# Fitting a minibinder to a DUF4468 domain

How can a small protein grip a surface that mixes aromatic rings, acidic side chains and polar backbone? Covering the greasy parts helps, but burying a polar group without a partner is costly. That is the problem posed by this DUF4468 domain-containing protein from Epilithonimonas.

Target sequence: MEAHFSRSLFLAFVFFSASVFSQTSEIVKLLNGHLKNDLEIKTEYNHFGDTIRIVKPYTILGDILKVELEYKGENGHYIEEQEVSLNKITAIGKDINIILDTEESAVKINRKYIGKSNAKPEYNGVYNMFFTGIRFQKHNKHFGEAFQKAFEKQATK

Starting binder, 64 residues: MPSITVTYRVYDRERDGKLKPVSQIDVTVTDDDGRSEILYRLKVYEDTKGAKRQYKRLKKFMLK

Predicted complex (target, then binder):
């Protein structure tokens, strides 16, 4: 009987939590927006890597930035999850791809092979860099400045 | 136990009827049993300077 009173409070809590998520998502908005637009760029540009598809877009839960991307190419067909604590991100590289520099061993990856590659065992490992999936820095020129600004704003006040 | 190798090579490949240079960067992990996984592969037509800069950064940070 008392569960019915708790449901009103539960719904209010869930709604409030979703609003807080939205407010802290400027980093997520930048990453998802640039990733989505970048992946629509035709392959006739100067990059012939894996085909990339978004399985789960960027999210932040607590301090953990996470994304799940599907890769298909010469090194197999797999779904790869990357995660990193925001406070372990140290810089944004000026590479052909957009890559975030991190503290040593700060990026956790999980890779699950699928399709024709599904016999390969699941891989778990650590990196010192976060590969955003944004393939063309030159078509995302303002990403670095915007990300840096969003990161500094979130670290202060 | 080092398990990460970063390699860089340039080769020619036909594109639009012309031979053009392709730079290829691989980041490969090898476990203690000798099993290898390519964690990252980049192929870039023509921009060999940009590709070489990215190779140097990957080598610097991935081999710590």
């Amino acid at each position: 009987m008392e569960a019915h009173f708790s449901r009103s409070l539960f719904l209010a809590f869930v709604f409030f939590s979703a609003s807080v998520f939205s407010q802290t998502s400027e980093i997520v908005k930048l990453l998802n927006g640039h990733l989505k637009n970048d992946l629509e760029i035709k392959t006739e540009y100067n990059h012939f890597g894996d085909t990339i598809r978004i399985v789960k877009p960027y999210t932040i839960l607590g301090d953990i930035l996470k994304v799940e991307l599907e890769y298909k190419g010469e090194n197999g067909h797999y779904i790869e999850e990357q995660e990193v604590s925001l406070n372990k991100i140290t810089a944004i590289g000026k590479d052909i791809n957009i890559i975030l520099d991190t503290e040593e061993s700060a990026v956790k990856i999980n890779r699950k092979y699928i399709g024709k590659s599904n016999a390969k065992p699941e891989y778990n490992g650590v990196y010192n860099m976060f590969f955003t999936g944004i393939r063309f820095q030159k078509h995302n020129k303002h990403f670095g400045e915007a990300f840096q600004k969003a990161f500094e704003k979130q670290a202060t006040k | 136990m080092p398990s990460i190798t970063v390699t860089y090579r340039v080769y020619d490949r036909e594109r639009d009827g012309k031979l053009k240079p392709v730079s290829q960067i691989d980041v490969t992990v090898t476990d203690d049993d000798g099993r290898s996984e390519i964690l990252y592969r980049l192929k870039v037509y023509e921009d060999t300077k940009g590709a070489k800069r990215q190779y140097k950064r990957l080598k610097k940070f991935m081999l710590k």

All structures and binding effects here are computed and would need experiments to confirm them. Each variant makes four edits to the working design, the best binder so far, so no edit is tested alone. Edited residues belong to the binder, and the residues they contact belong to the target.

## Variant 1

Gln54, on the binder's helix, hydrogen-bonds to target Ile96 and Asn97, Ile38 touches Asn75 and Arg111, and Val10 and Arg35 make no steady contact. How would V10T, R35Y, I38E and Q54E change the interaction?

They are predicted to weaken it greatly. No reliable pose emerges, so contacts cannot identify the cause.

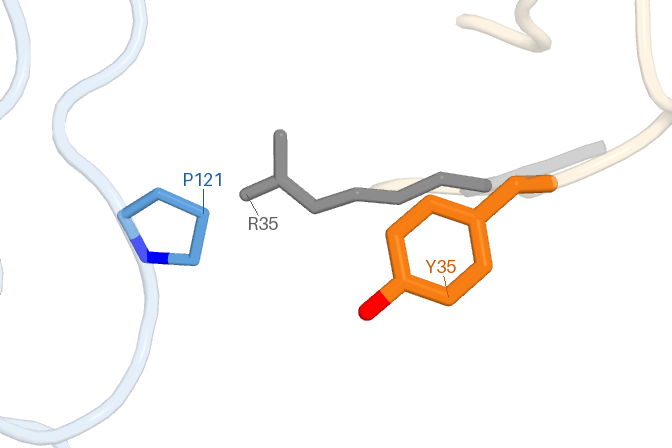
R35Y near target Pro121, overlaid on the earlier pose, with the old side chain gray, the new one orange and the target blue. Here and below, any dashes link polar atoms that lie close in one sampled model; some don't hold up in repeat predictions, and the text doesn't count them.

## Variant 2

On the binder's fifth strand, Leu39 lies against target Tyr123 and Tyr127, Leu42 against His47, and Lys43 against Phe48 and Glu74. Helix residue Arg57 pairs with Asp95 and Asp101. Do L39G, L42E, K43F and R57K make a weaker binder?

Yes, far weaker in the prediction, with no dependable pose. Glycine may both loosen the strand and uncover the tyrosines.

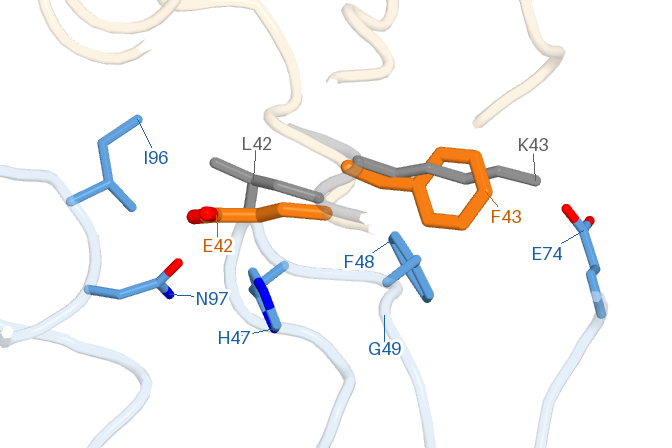
K43F and L42E near target His47, Phe48 and Glu74, overlaid on the earlier pose.

## Variant 3

Val29 and Leu39 touch target Tyr123, while Tyr40 and Gln54 hydrogen-bond to Asn97. With V29L, L39M, Y40F and Q54H, would binding get stronger?

No, predicted binding falls sharply, and the pose is uncertain. Phenylalanine lacks tyrosine's hydroxyl, so a lost bond to Asn97 may contribute.

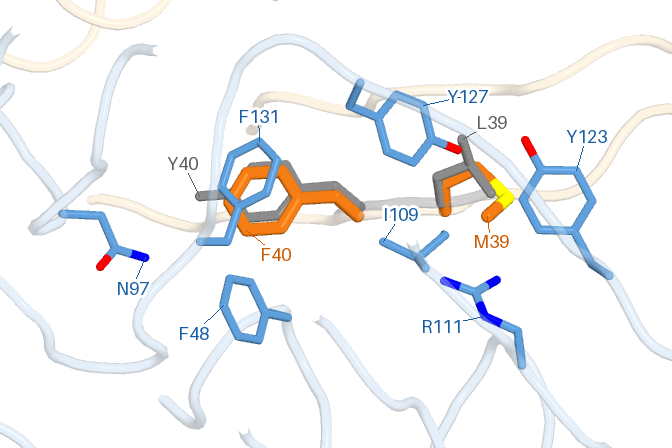
L39M and Y40F near target Asn97, Tyr123, Tyr127 and Phe131.

## Variant 4

Pro2 has no steady partner, Val29 touches target Tyr123, Leu42 touches His47, and Phe61 covers Asp101 and Met129. Suppose someone claims that P2E, V29A, L42A and F61H give a better binder. Do you agree?

Agree: it is predicted to bind better and becomes the working design. Glu2 hydrogen-bonds to Tyr123 and Tyr127, and His61 keeps the old packing while bonding to the backbone of Thr102 and Asn128. Ala29 meets Tyr127, and Ala42 contributes little contact. Satisfying polar groups beside existing packing plausibly explains the gain.

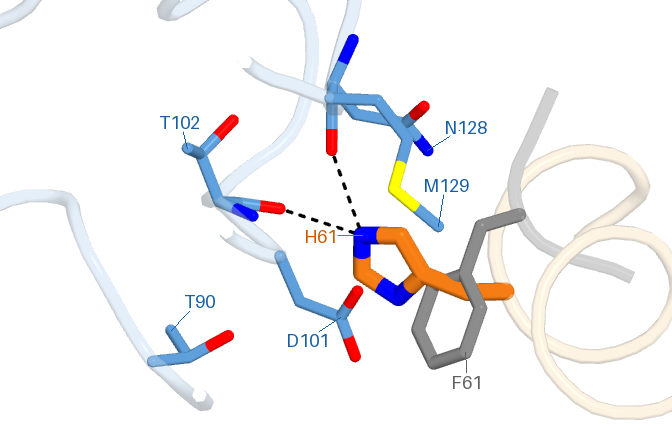
F61H near target Asp101, Thr102, Asn128 and Met129.

## Variant 5

Glu2 bonds to the two target tyrosines, Ser36 to Lys120, and Lys43 to Glu74, while binder Tyr45 meets Asn46 and Phe48. How would E2I, S36N, K43E and Y45F change the interaction?

They are expected to weaken it. Phe45 retains its contacts, but the other three bonds disappear. Glu43 may also repel target Glu74.

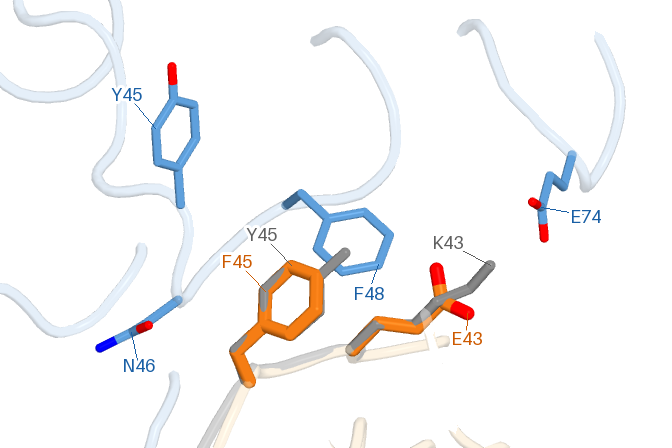
Y45F and K43E near target Asn46, Phe48 and Glu74.

## Variant 6

Glu2 holds the target tyrosines, Ala42 grazes Ile96, Lys43 pairs with Glu74, and Gln54 bonds to the backbone of Ile96 and Asn97. Do E2V, A42H, K43R and Q54W make a weaker binder?

Yes, much weaker by prediction, without a credible pose. Tryptophan may be too bulky for that loop.

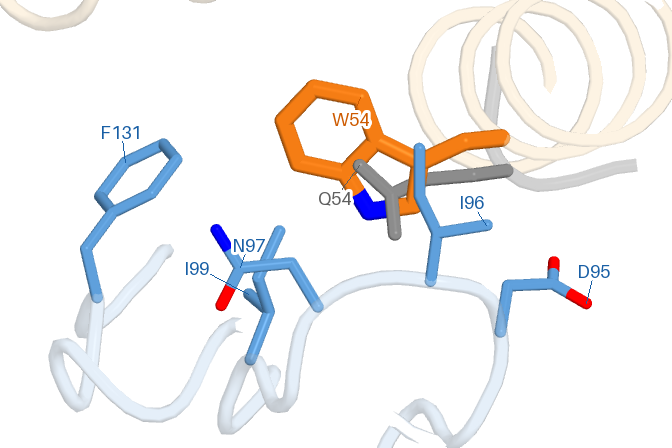
Q54W near target Asp95, Ile96, Asn97 and Ile99.

## Variant 7

Tyr40 contacts target Asn97, Ile99 and Phe131, and Arg41 pairs with Glu74. Binder Tyr45 meets Phe48, and Glu46 brushes the target's own Tyr45. Would Y40D, R41T, Y45N and E46A strengthen binding?

No, modelled binding is far weaker, and no pose is convincing. Aspartate probably makes a poor cover for hydrophobic Ile99 and Phe131.

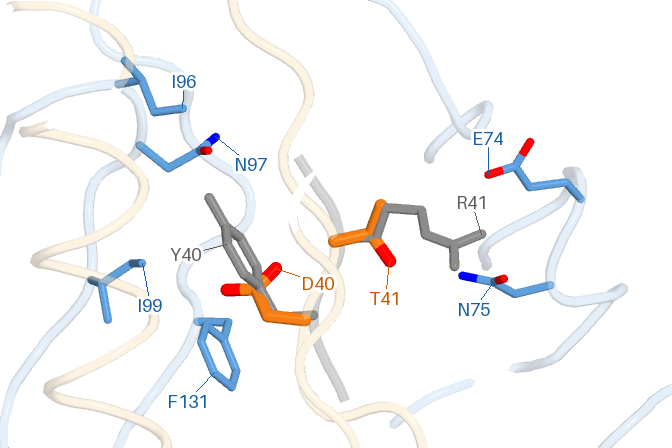
Y40D and R41T near target Glu74, Asn97 and Phe131, overlaid on the earlier pose.

## Variant 8

Tyr40 and Gln54 bond to target Asn97, while Arg41 and Arg57 pair with Glu74 and Asp101. Would you agree that Y40M, R41E, Q54T and R57M give a better binder?

Disagree: predicted binding is far worse, with no trustworthy pose. Removing both positive charges opposite these acids is a plausible cause.

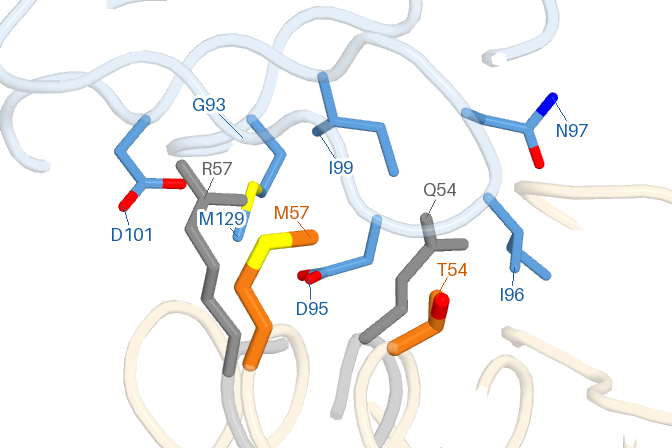
Q54T and R57M near target Asp95, Asn97 and Asp101, overlaid on the earlier pose.

## Variant 9

Binder Arg13 and Tyr45 touch target Phe48, Glu37 pairs with Arg111 and Lys120, and His61 bonds to Thr102 and Asn128. How would R13W, E37F, Y45Q and H61Q change the interaction?

Predicted binding hardly changes, and the working design stays. Gln61 reproduces histidine's contacts, Gln45 still touches Phe48, and Trp13 only skims it. Phe37 rests on Tyr113, Lys120 and Tyr123, suggesting that packing can stand in for the salt bridges.

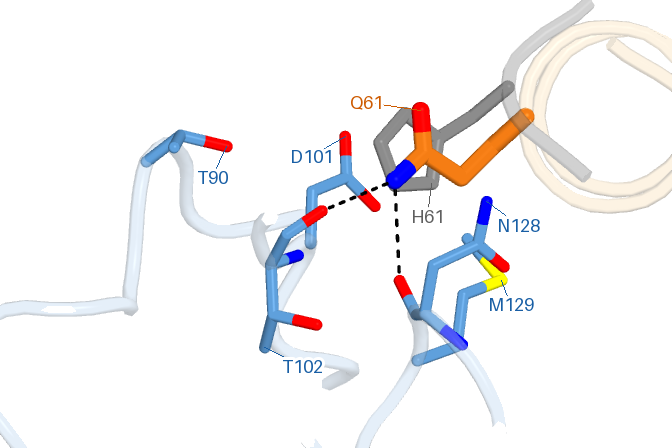
H61Q near target Asp101, Thr102, Asn128 and Met129.

## Variant 10

Glu2 bonds to target Tyr123 and Tyr127, Arg15 to Tyr45, and Gln54 to Ile96 and Asn97, while Val44 touches His47 and Ile96. Do E2F, R15N, V44R and Q54L make a weaker binder?

Yes, far weaker as computed, with the pose unresolved. Phenylalanine and leucine side chains cannot supply the hydrogen bonds they replace, which may matter.

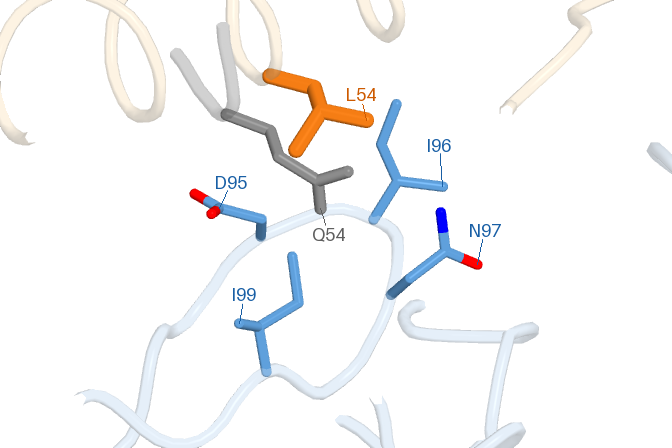
Q54L near target Ile96, Asn97 and Ile99.

## Variant 11

Arg15 contacts target Tyr45, Leu39 covers Tyr123 and Tyr127, and His61 and Met62 meet Met129. With R15S, L39K, H61E and M62R, would binding get stronger?

No, it is expected to weaken greatly, and no reliable pose appears. Charges replace hydrophobic packing, and Glu61 may repel target Asp101.

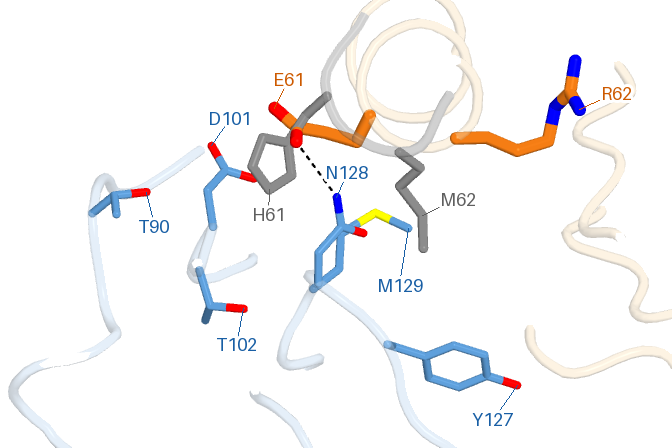
H61E and M62R near target Asp101, Asn128 and Met129.

## Variant 12

Arg15 touches target Tyr45, Val22 touches Phe48, Leu39 touches Tyr127, and Gln54 bonds to Ile96 and Asn97. Would you agree that R15F, V22F, L39M and Q54K improve the binder?

Disagree: it is predicted to bind far worse. Without a dependable pose the cause is unclear, though L39M and a change at 54 also coincide in variant 3.

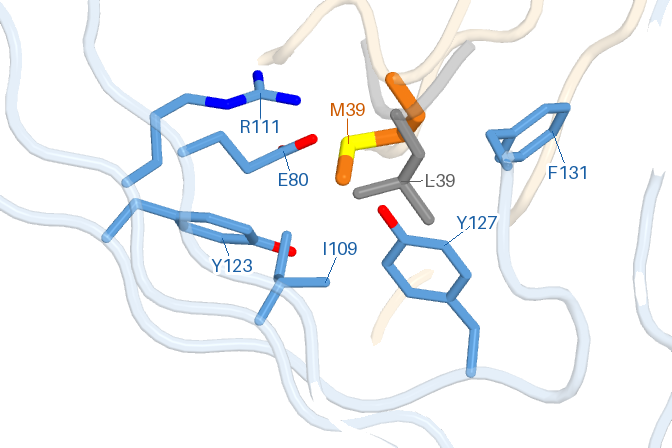
L39M near target Arg111, Tyr123 and Tyr127.

## Variant 13

Tyr40 spans target Asn97, Ile99 and Phe131, Lys43 pairs with Glu74, binder Tyr45 meets Phe48, and Glu46 grazes target Tyr45. How would Y40S, K43Y, Y45N and E46I change the interaction?

They weaken it in the prediction. Ser40 keeps only Phe131, Tyr43 contacts Phe48 and Gly49, Asn45 moves to Glu44, and Ile46 has no steady partner. Binder Arg13 takes over Glu74, so the lost tyrosine contacts seem the likelier cost.

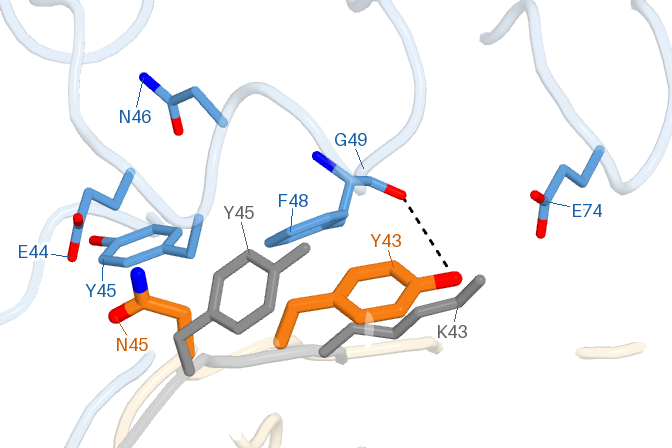
K43Y and Y45N near target Glu44, Phe48 and Glu74.

## Variant 14

Tyr11 has no steady partner, Glu37 pairs with target Arg111 and Lys120, Lys43 with Glu74, and Gln54 bonds to Ile96 and Asn97. Do Y11P, E37I, K43L and Q54E make a weaker binder?

Not weaker but stronger, as predicted, and this becomes the working design. Glu54 keeps both backbone bonds, Ile37 rests on Tyr123, Leu43 bonds backbone to backbone with His47, and Pro11 stays clear. Binder Arg13 picks up Glu74, perhaps compensating for Lys43. The contacts do not single out the source of the gain, but Q54E alone is now an unlikely explanation for variant 1.

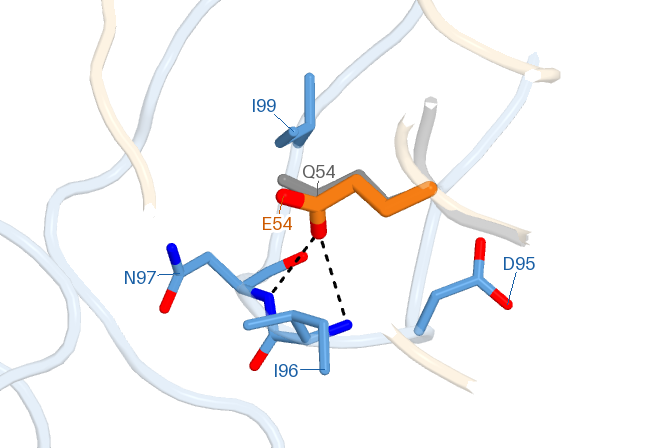
Q54E near target Ile96, Asn97 and Ile99.

## Variant 15

Tyr40 contacts target Phe48, Asn97, Ile99 and Phe131, Arg41 pairs with Glu74, Ala42 grazes His47, and Leu43 bonds to it. Would Y40P, R41F, A42L and L43G strengthen binding?

No, modelled binding weakens. The pose shifts: Pro40 meets Tyr71, Phe41 and Leu42 meet Phe131, and Gly43 makes only faint contact. Both salt bridges to Glu74 vanish. Proline and glycine may unsettle the strand.

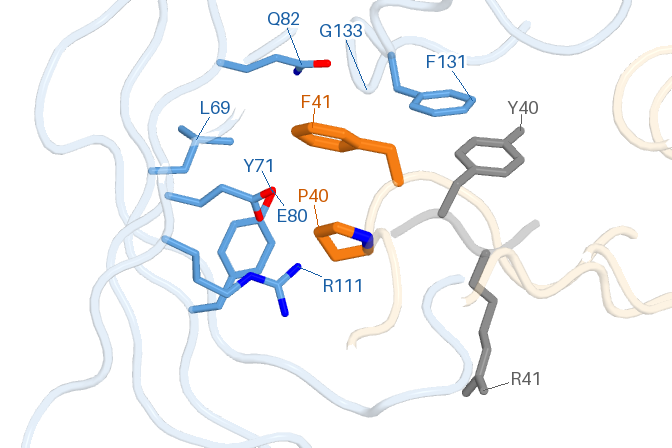
Y40P and R41F near target Tyr71 and Phe131, with the earlier binder overlaid on the new pose.

## Variant 16

Glu2 bonds to target Tyr123 and Tyr127, Ile37 touches Tyr123, Tyr40 holds Asn97 and its neighbors, and Asp47 touches Ile96. Would you agree that E2R, I37V, Y40M and D47S give a better binder?

Disagree: predicted binding is far worse. Arg2 bonds to Val126 and Tyr127, and Val37 keeps Tyr123, but Ser47 loses contact and Met40 retains only Phe131. Losing the tyrosine's wide reach probably contributes.

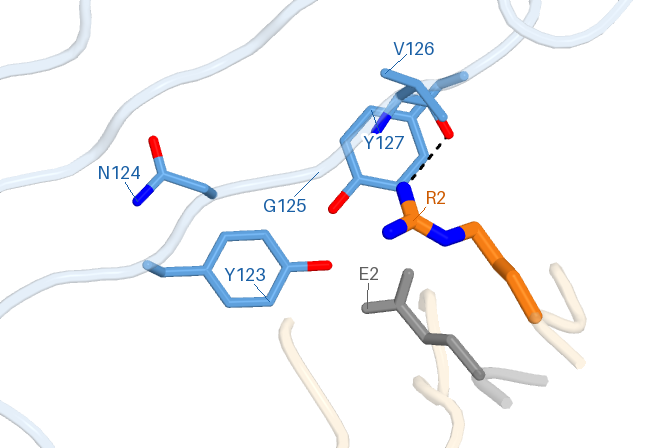
E2R near target Tyr123, Val126 and Tyr127.

## What this target wants

The best design is variant 14, which includes the edits of variant 4. It is predicted to bind far better than the start, with a confidently modelled interface.

Final binder: MESITVTYRVPDRERDGKLKPVSQIDVTATDDDGRSIILYRALVYEDTKGAKREYKRLKKHMLK

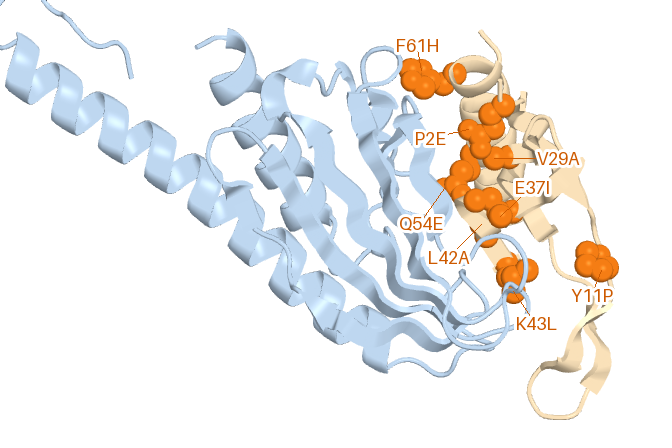
The final complex, with the target pale blue, the binder pale orange and side chains that differ from the start as orange spheres.

Along the binder's fifth strand, the predictions favor tyrosine at 40, combining hydrophobic packing with a bond to target Asn97, leucine at 39 against Tyr127, and arginine at 41 opposite Glu74. On the helix, they favor glutamate or glutamine at 54 for the Ile96–Asn97 backbone, arginine at 57 for Asp101, and histidine or glutamine at 61 for Thr102 and Asn128. At the edges, Glu2 suits the target's Tyr123 and Tyr127, and Arg15 lies against its Tyr45. Positions 37 and 43 can do without their charges.

The predictions argue against replacing Leu39 or Tyr40, putting glycine or proline in their strand, removing the arginines that face target acids, or placing bulky, hydrophobic or basic residues at 54. Since edits always come in groups, each preference remains an inference.